Design review of a minibinder against a Bradyrhizobium response regulator

The target is a Bradyrhizobium response regulator with CheY-like receiver, AAA-type ATPase and DNA-binding domains, of which the sequence here appears to cover the receiver.

Target sequence: MNTTELPSILLIEDEDTIQLIVEEALSEGGFQIATVKTGEEAVTLLKGGQPYRALVTDVNLLGRLDGWEVARAAREIDPHFPVVYMTGGAADKWPVLGVPNSILLQKPFAPAQVVSAVSQLLNAVSQQTGPA

The starting binder had 94 residues: SLYEKLYNELKAKREALLPKESVIVDPMNKPKRELKALEKEKAANPGKDLKDLERKIAAKEKIIADLKAENDPIWVVIDALEDEMIALQKLINQ

Backbone model:
Amino acid sequence: MNTTELPSILLIEDEDTIQLIVEEALSEGGFQIATVKTGEEAVTLLKGGQPYRALVTDVNLLGRLDGWEVARAAREIDPHFPVVYMTGGAADKWPVLGVPNSILLQKPFAPAQVVSAVSQLLNAVSQQTGPA
Amino acid sequence: SLYEKLYNELKAKREALLPKESVIVDPMNKPKRELKALEKEKAANPGKDLKDLERKIAAKEKIIADLKAENDPIWVVIDALEDEMIALQKLINQ
Repeated sequence: MNTTELPSILLIEDEDTIQLIVEEALSEGGFQIATVKTGEEAVTLLKGGQPYRALVTDVNLLGRLDGWEVARAAREIDPHFPVVYMTGGAADKWPVLGVPNSILLQKPFAPAQVVSAVSQLLNAVSQQTGPA
Repeated sequence: SLYEKLYNELKAKREALLPKESVIVDPMNKPKRELKALEKEKAANPGKDLKDLERKIAAKEKIIADLKAENDPIWVVIDALEDEMIALQKLINQ
């Protein structure tokens, strides 16, 4: 049997404590994690053709891009790209700014919720193909 | 190759349009840090009357949105150049 690399998740989080907690939860959940602190770094990686399976992003990011914009860039590359948002604010902007079929987690959340959200989206993609 | 020449021309054009990070990004970073602090305070107090805090959050969100709108035309051009460079790179790699 051929070995299979763990699915790689792109994480955007500039708060060190939250970053560590989410990384640990995802690693224990069976994922590889690439972590960046800015949306600009994330878009560079996504456009560079790296084989990420999902995006987990804080919404309010320092720098030019916010999490809404990074998720839209990911969906321009792959219209079904799994996206999980993490927000400290009210969820009222998600219906307007969030990409379709994404998951929003409001802070504070249990780290297991990130793992569940990513797993749910990856399972949904693997079982069906949506319209482009 | 012609594709490499075009790629390098687009790269130079993109670099000429890129703002110095501190000139554009610094004005947004202060209200973004303040917003992060308010969001953290909100998350730490889930049962509290948050009306005043939510008003402050909305105000910071508006400041950030206004600053972003001032810079949006430049970034639309930069994003378009990046997309063309990616497409050219795929042709170069064939």

The site centred on the target's loop from Asn60 to Asp66, which offers backbone groups, leucines and the charged Arg64. Around it lay helical residues, including Thr44, Lys47 and Glu69, and a second loop from Gly88 to Lys93. The binder's first helix met mainly the Asn60 to Gly63 stretch, while its second reached the target's Lys47, Arg64, Glu69 and Lys93.

All structures and effects on binding described here were computed, and none was measured. Each variant was compared with the parent sequence, meaning the best design up to that point.

With glutamine in place of Lys40 in the binder's first helix, the design ranked worse. The lysine had formed a salt bridge with the target's Glu15, which a neutral amide cannot reproduce. That loss may explain the result, although the variant could not be placed reliably on the target.

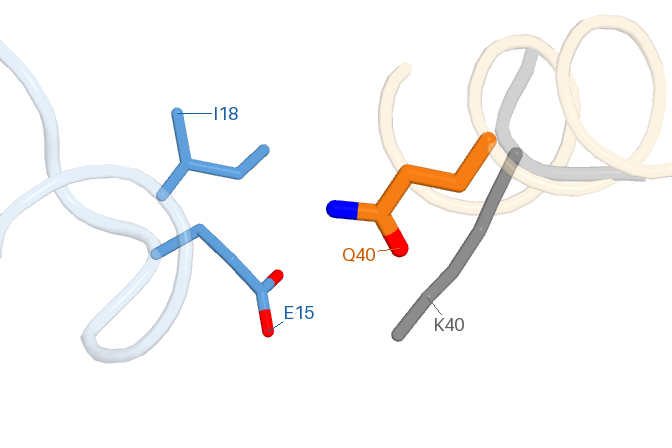
Glutamine in place of Lys40, overlaid on the earlier pose near the target's Glu15 and Ile18, with the old side chain gray, the new one orange and target residues blue. In every panel, a dashed line is a polar contact in that particular model; the discussion ignores those that don't recur across predictions.

Leucine in place of Lys36, combined with methionine in place of Asp83, ranked lower. The binder's Lys36 had paired with the target's Asp14 and Asp58 and hydrogen bonded to the Asn60 backbone, while Asp83, on the second helix, had paired with the target's Lys47. Neither nonpolar replacement can make such bonds, but the pose was uncertain and their effects could not be separated.

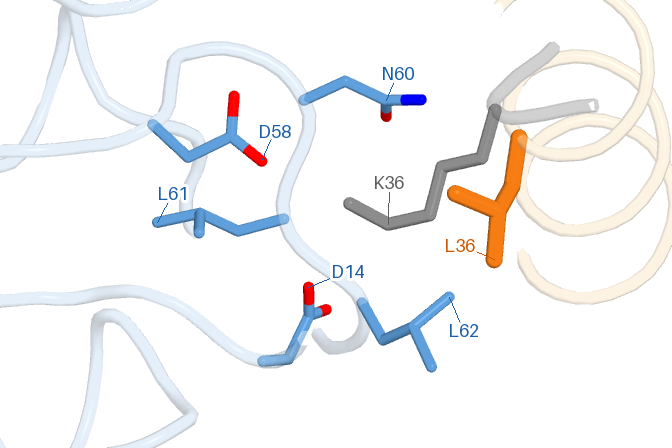
Leucine in place of Lys36, overlaid on the earlier pose near the target's Asp14, Asp58 and Asn60.

Glutamate in place of Lys68, on the binder's second helix, ranked worse. The lysine had bonded to the target's Arg64 backbone and formed a salt bridge with Glu69. No dependable pose emerged, but an acid here would be expected to repel that glutamate.

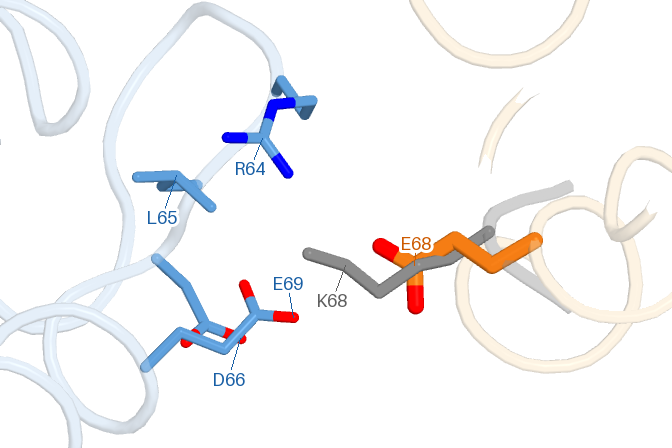
Glutamate in place of Lys68, overlaid on the earlier pose near the target's Arg64, Asp66 and Glu69.

A variant with lysine in place of Arg14 and tyrosine in place of Lys36 ranked better and became the parent sequence. Binder position 14 had no lasting target contact in either form. The tyrosine gave up the salt bridges to the target's Asp14 and Asp58, lying against Asn60 and Leu61 and bonding to the Leu61 backbone.

The binder also shifted. Its Met28, Glu39 and Lys42 gained contacts with the target's Arg64, Lys93 and Asp92, respectively, while its Val25 left the target's Gly63, and both Leu35 and the Lys32 backbone let go of the target's Asn60. The new arrangement may account for the gain, though neither change was tested alone.

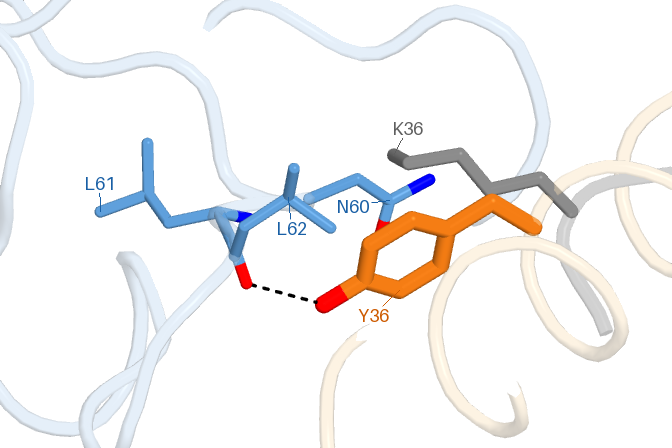
Tyrosine in place of Lys36 beside the target's Asn60, Leu61 and Leu62, with the old binder overlaid on the new pose.

Histidine in place of Asn29, together with glutamate in place of Lys42, lowered the ranking. On the binder's first helix, Asn29 had rested against the target's Leu62 and bonded to the Gly63 backbone, and Lys42 had paired with the target's Asp92. Either a poorly fitting ring or an acid facing an acid could be responsible, and the pose was too uncertain to tell.

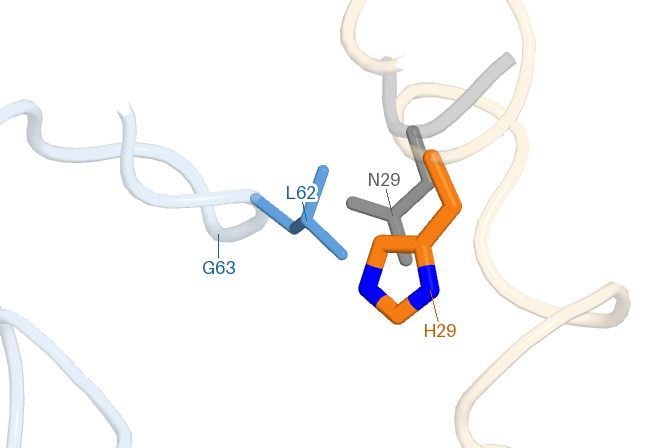
Histidine in place of Asn29, with the target's Leu62 and Gly63.

The variant carrying tyrosine in place of Asn29 and serine in place of Lys40 ranked worse. By now the binder's Lys40 only grazed the target's Gly88 and Gly89, so suspicion fell more on replacing the small amide that bonded to the target's Gly63. This remained a guess, with both changes present and no reliable pose.

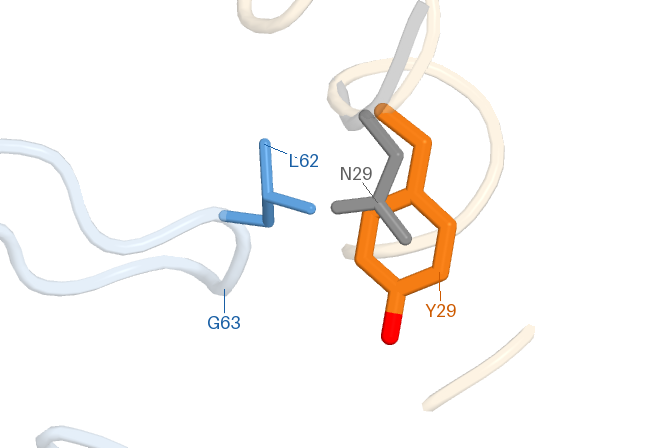
Tyrosine in place of Asn29, with the target's Leu62 and Gly63.

Alanine in place of Lys68 ranked far lower. The binder's lysine had lain along the target's Arg64, bonded to its backbone and paired with Glu69, all beyond a methyl group's ability. The variant's placement was unresolved, but with the glutamate result it suggested that a long, positive side chain mattered here.

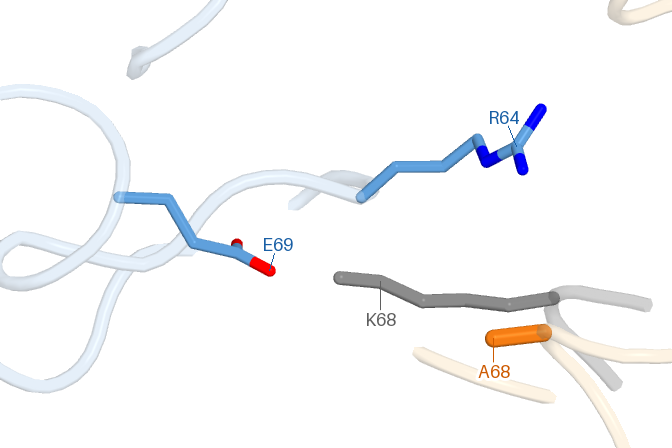
Alanine in place of Lys68, with the target's Arg64 and Glu69.

With methionine in place of Lys32 on the first helix, the binder ranked far worse. The lysine had touched the target's Leu62 and hydrogen bonded to the backbone of Leu61 and Gly63. Methionine has similar reach but no amine, so those bonds were probably important, although no trustworthy pose was available to confirm it.

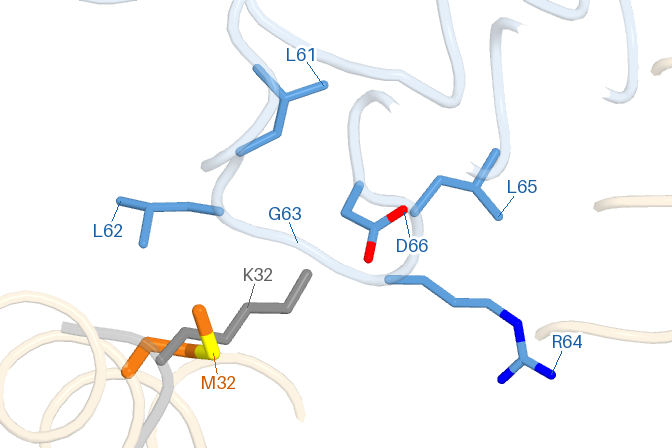
Methionine in place of Lys32, overlaid on the earlier pose beside the target's loop from Leu61 to Asp66.

Asparagine in place of Tyr36, along with glutamate in place of Trp75, ranked lower. The asparagine bonded to the target's Asn60 but lost the tyrosine's hold on Leu61. On the second helix, the glutamate kept the tryptophan's contact with the target's Arg64 and added a salt bridge, but sat near the like-charged Glu69. The pose shifted, restoring the binder's Val25 and Lys32 backbone contacts and pairing its Glu21 with the target's Arg64, while breaking its links to the target's Asp92 and Lys93 through Lys42 and Glu39. Those losses or the repulsion may have outweighed the new bonds.

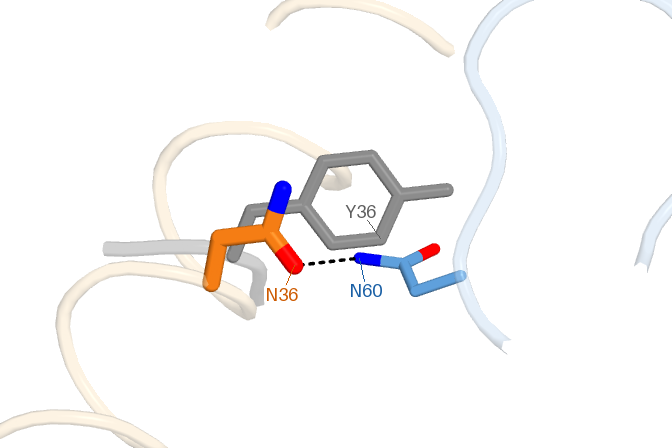
Asparagine in place of Tyr36 near the target's Asn60, with the old binder overlaid on the new pose.

Phenylalanine in place of Asp26 left the ranking essentially unchanged and was not kept. This first-helix aspartate had only brushed the target's Gly63 and Arg64. The ring settled against Gly63, as did the binder's Met28, but the extra contact brought no evident benefit.

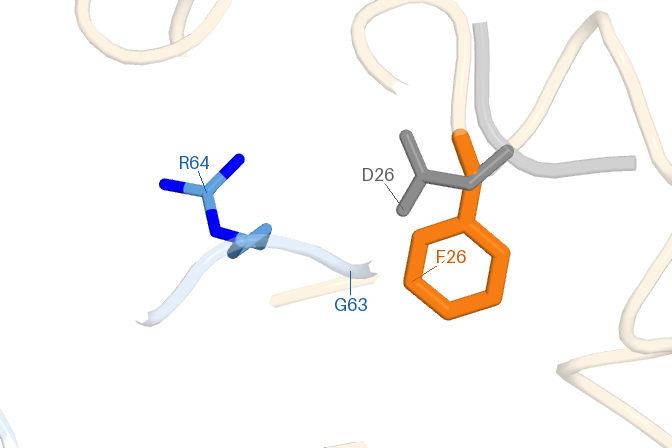
Phenylalanine in place of Asp26, with the target's Gly63 and Arg64.

The design ranked far worse with aspartate in place of Glu61. This second-helix glutamate had formed a salt bridge with the target's Lys93. Aspartate keeps the charge but is one carbon shorter, so reach may have been the problem, though the resulting pose was unreliable.

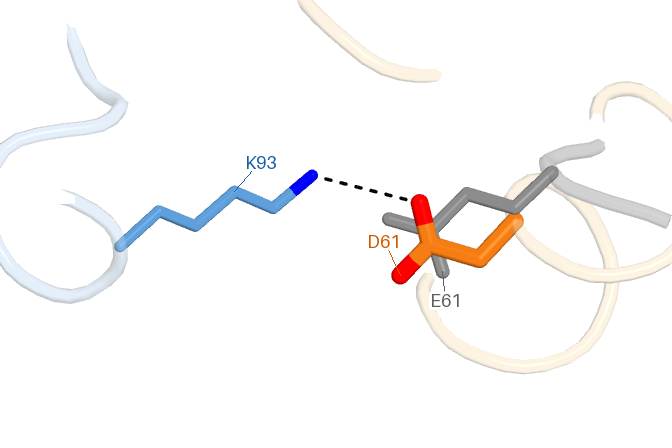
Aspartate in place of Glu61, with the target's Lys93.

Leucine in place of Asn29, paired with aspartate in place of Arg33, ranked far lower. Both original binder residues had rested against the target's Leu62. Leucine cannot make the asparagine's side-chain hydrogen bonds, and aspartate offers little nonpolar surface to a leucine. Either could have hurt, and the binder's position was left in doubt.

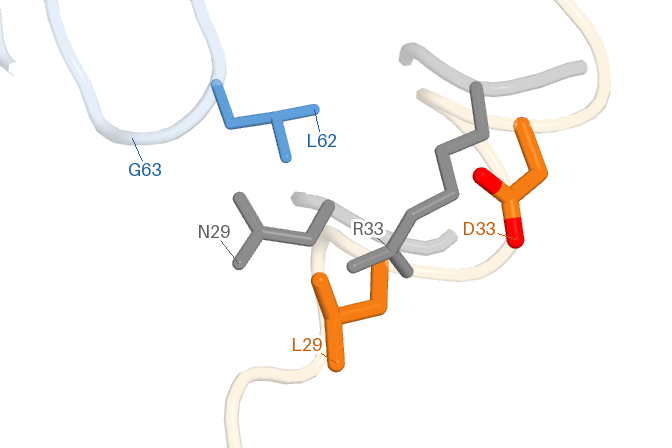
Leucine in place of Asn29 and aspartate in place of Arg33, overlaid on the earlier pose near the target's Leu62 and Gly63.

Proline in place of Tyr36 ranked higher and was carried forward. It made only slight contact with the target's Asn60, giving up the tyrosine's packing and its bond to Leu61. Elsewhere, the binder's Val25 came against the target's Gly63 and Arg64, its Met28 left that arginine, and its Lys32 backbone again bonded to the target's Asn60. Proline is compact and tends to disturb a helix, so it may have let neighbouring residues fit the loop while Lys42 stayed paired with the target's Asp92, a combination not seen with lysine, tyrosine or asparagine.

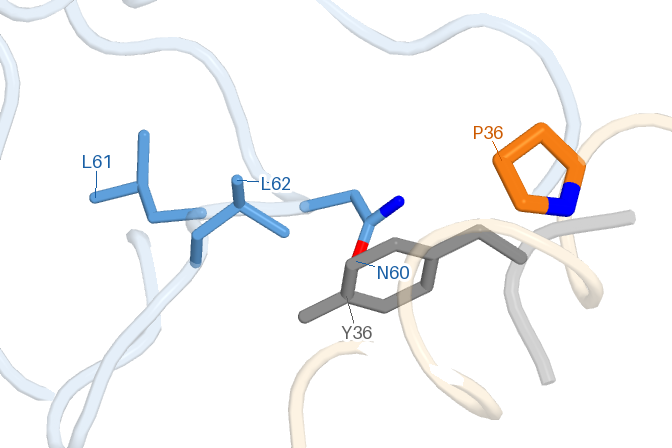
Proline in place of Tyr36, with the target's Asn60, Leu61 and Leu62.

Valine in place of Glu82, on the second helix, ranked far worse. The glutamate's hydrogen bond to the target's Thr44 gave way to a faint touch, and the binder's Asp72 lost its salt bridge with the target's Arg64. New packing of the binder's Ile86 and Lys90 against the target's Thr44 and Gly48 apparently could not make up for these polar contacts.

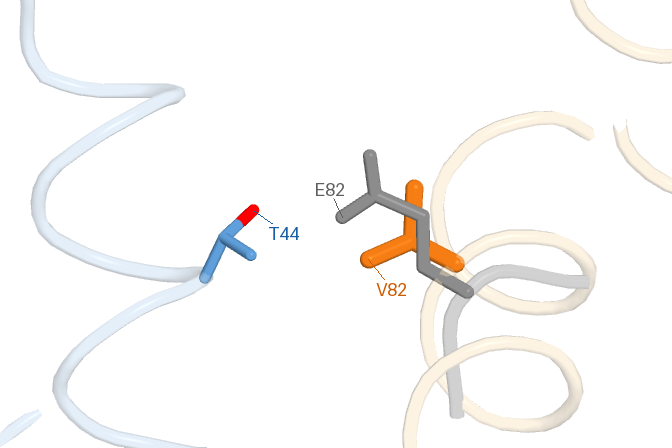
Valine in place of Glu82, with the target's Thr44.

The ranking fell sharply with lysine in place of Glu21. This first-helix glutamate had only skimmed the target's Arg64, and the lysine made no lasting contact. The binder's Val25 left that arginine and its Lys68 lost a salt bridge with the target's Asp66, although Lys68 and Asp79 gained bonds to the target's Arg64. Added positive charge near the arginine may have been unfavorable, but the direct contacts did not explain so large a drop.

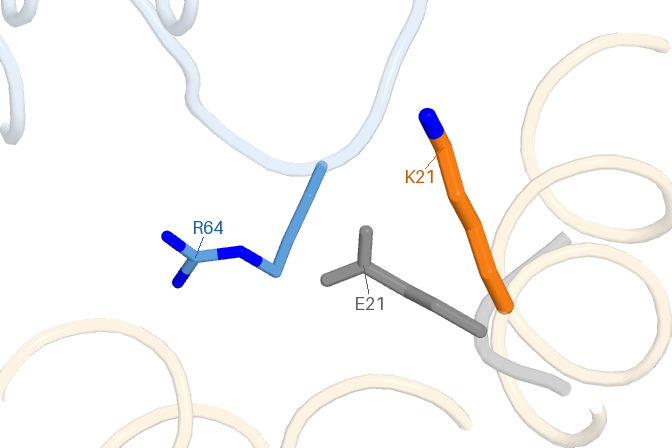
Lysine in place of Glu21, with the target's Arg64.

Phenylalanine in place of Glu82 ranked lower. The ring lay against the target's Lys47, with no hydrogen bond to Thr44. As with valine, the binder's Asp72 parted from the target's Arg64, though its Glu21 now paired with that arginine. Both results suggested that position 82 needed a polar partner for the threonine more than nonpolar bulk.

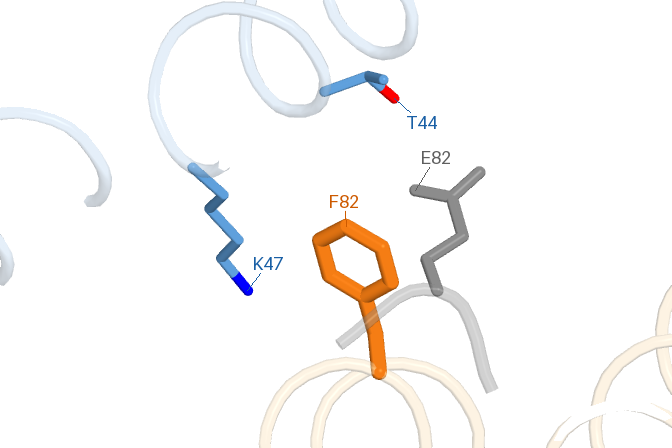
Phenylalanine in place of Glu82, with the target's Thr44 and Lys47.

With tryptophan in place of Glu61, the variant ranked worse. The salt bridge to the target's Lys93 disappeared, the ring found no stable partner, and the binder's Glu39 came off the target's Gly89. Together with the aspartate result, this pointed to a need for both negative charge and length.

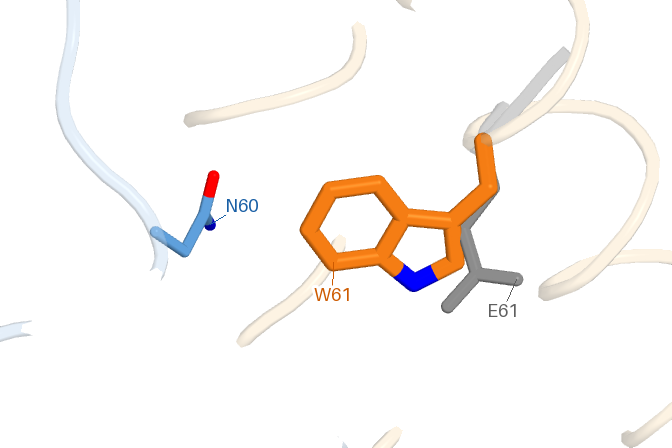
Tryptophan in place of Glu61, with the target's Asn60 and the old binder overlaid on the new pose.

Aspartate in place of Asn71 ranked better and entered the parent sequence. On the binder's second helix, the asparagine had scarcely reached the target's Arg64, whereas the aspartate lay against it and formed a salt bridge. Adding a complementary charge with almost no change in shape was the likely source of the gain.

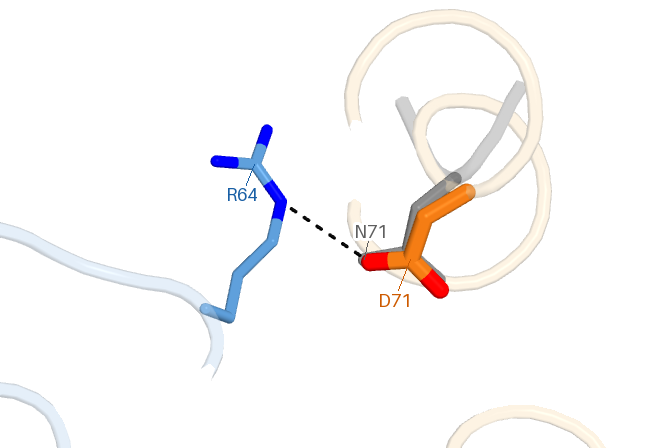
Aspartate in place of Asn71, with the target's Arg64.

Tyrosine in place of Pro36 ranked far lower. The ring regained its contacts with the target's Asn60 and Leu61, but the pose shifted. Despite new contacts from the binder's Met28 and Glu39, its Val25 left the target's Gly63 and Arg64, its Lys32 backbone lost the bond to the target's Asn60, and its Glu15 approached the target's like-charged Glu41. This supported the inference that position 36 mattered through the fit of the surrounding helix.

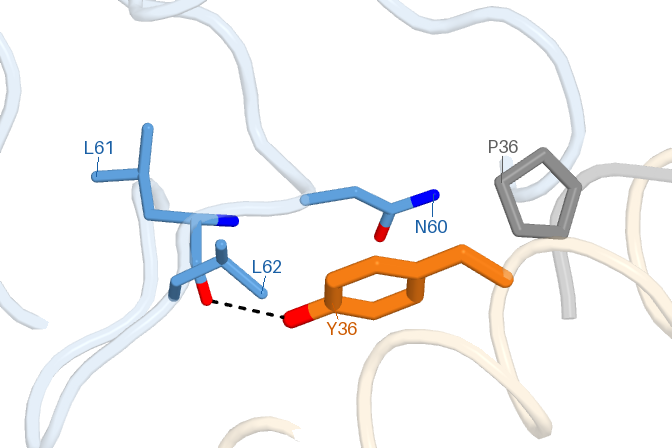
Tyrosine in place of Pro36, with the target's Asn60, Leu61 and Leu62.

The best design overall carried lysine in place of Arg14, proline in place of Lys36 and aspartate in place of Asn71. It ranked far better than the start, and its interface was predicted with confidence.

Final sequence: SLYEKLYNELKAKKEALLPKESVIVDPMNKPKRELPALEKEKAANPGKDLKDLERKIAAKEKIIADLKAEDDPIWVVIDALEDEMIALQKLINQ

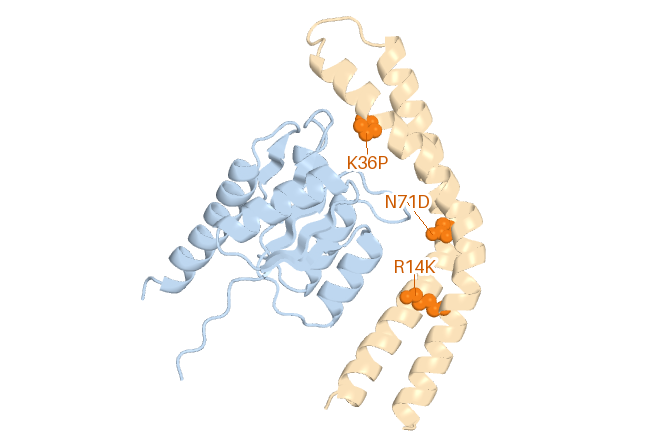
The final complex, with the target pale blue, the binder pale orange and side chains that differ from the start as orange spheres.

The predictions favored a binder that fitted the target's Asn60 to Gly63 backbone closely. On the first helix, that meant the amine of Lys32, nonpolar Val25 and compact Pro36, and probably the amide of Asn29, which was only ever replaced alongside another residue. Around the target's Arg64 they favored acids, with the binder's Asp71 joining Asp72 and the broad ring of Trp75. The binder's Lys68 was preferred despite lying near that arginine, presumably because it reached the target's Asp66 and Glu69.

At the edges, the predictions favored full-length glutamates at binder positions 61 and 82, facing the target's Lys93 and Thr44. The binder's Lys42 also paired with the target's Asp92, and its Asp79 and Asp83 with the target's Lys47, though none of these was tested alone. The changes to avoid were removing the amine at binder position 32 or 68, shortening Glu61, putting lysine at 21, and trading polar bonds for nonpolar bulk. Tyrosine at 36 touched more of the target than proline did, yet ranked lower.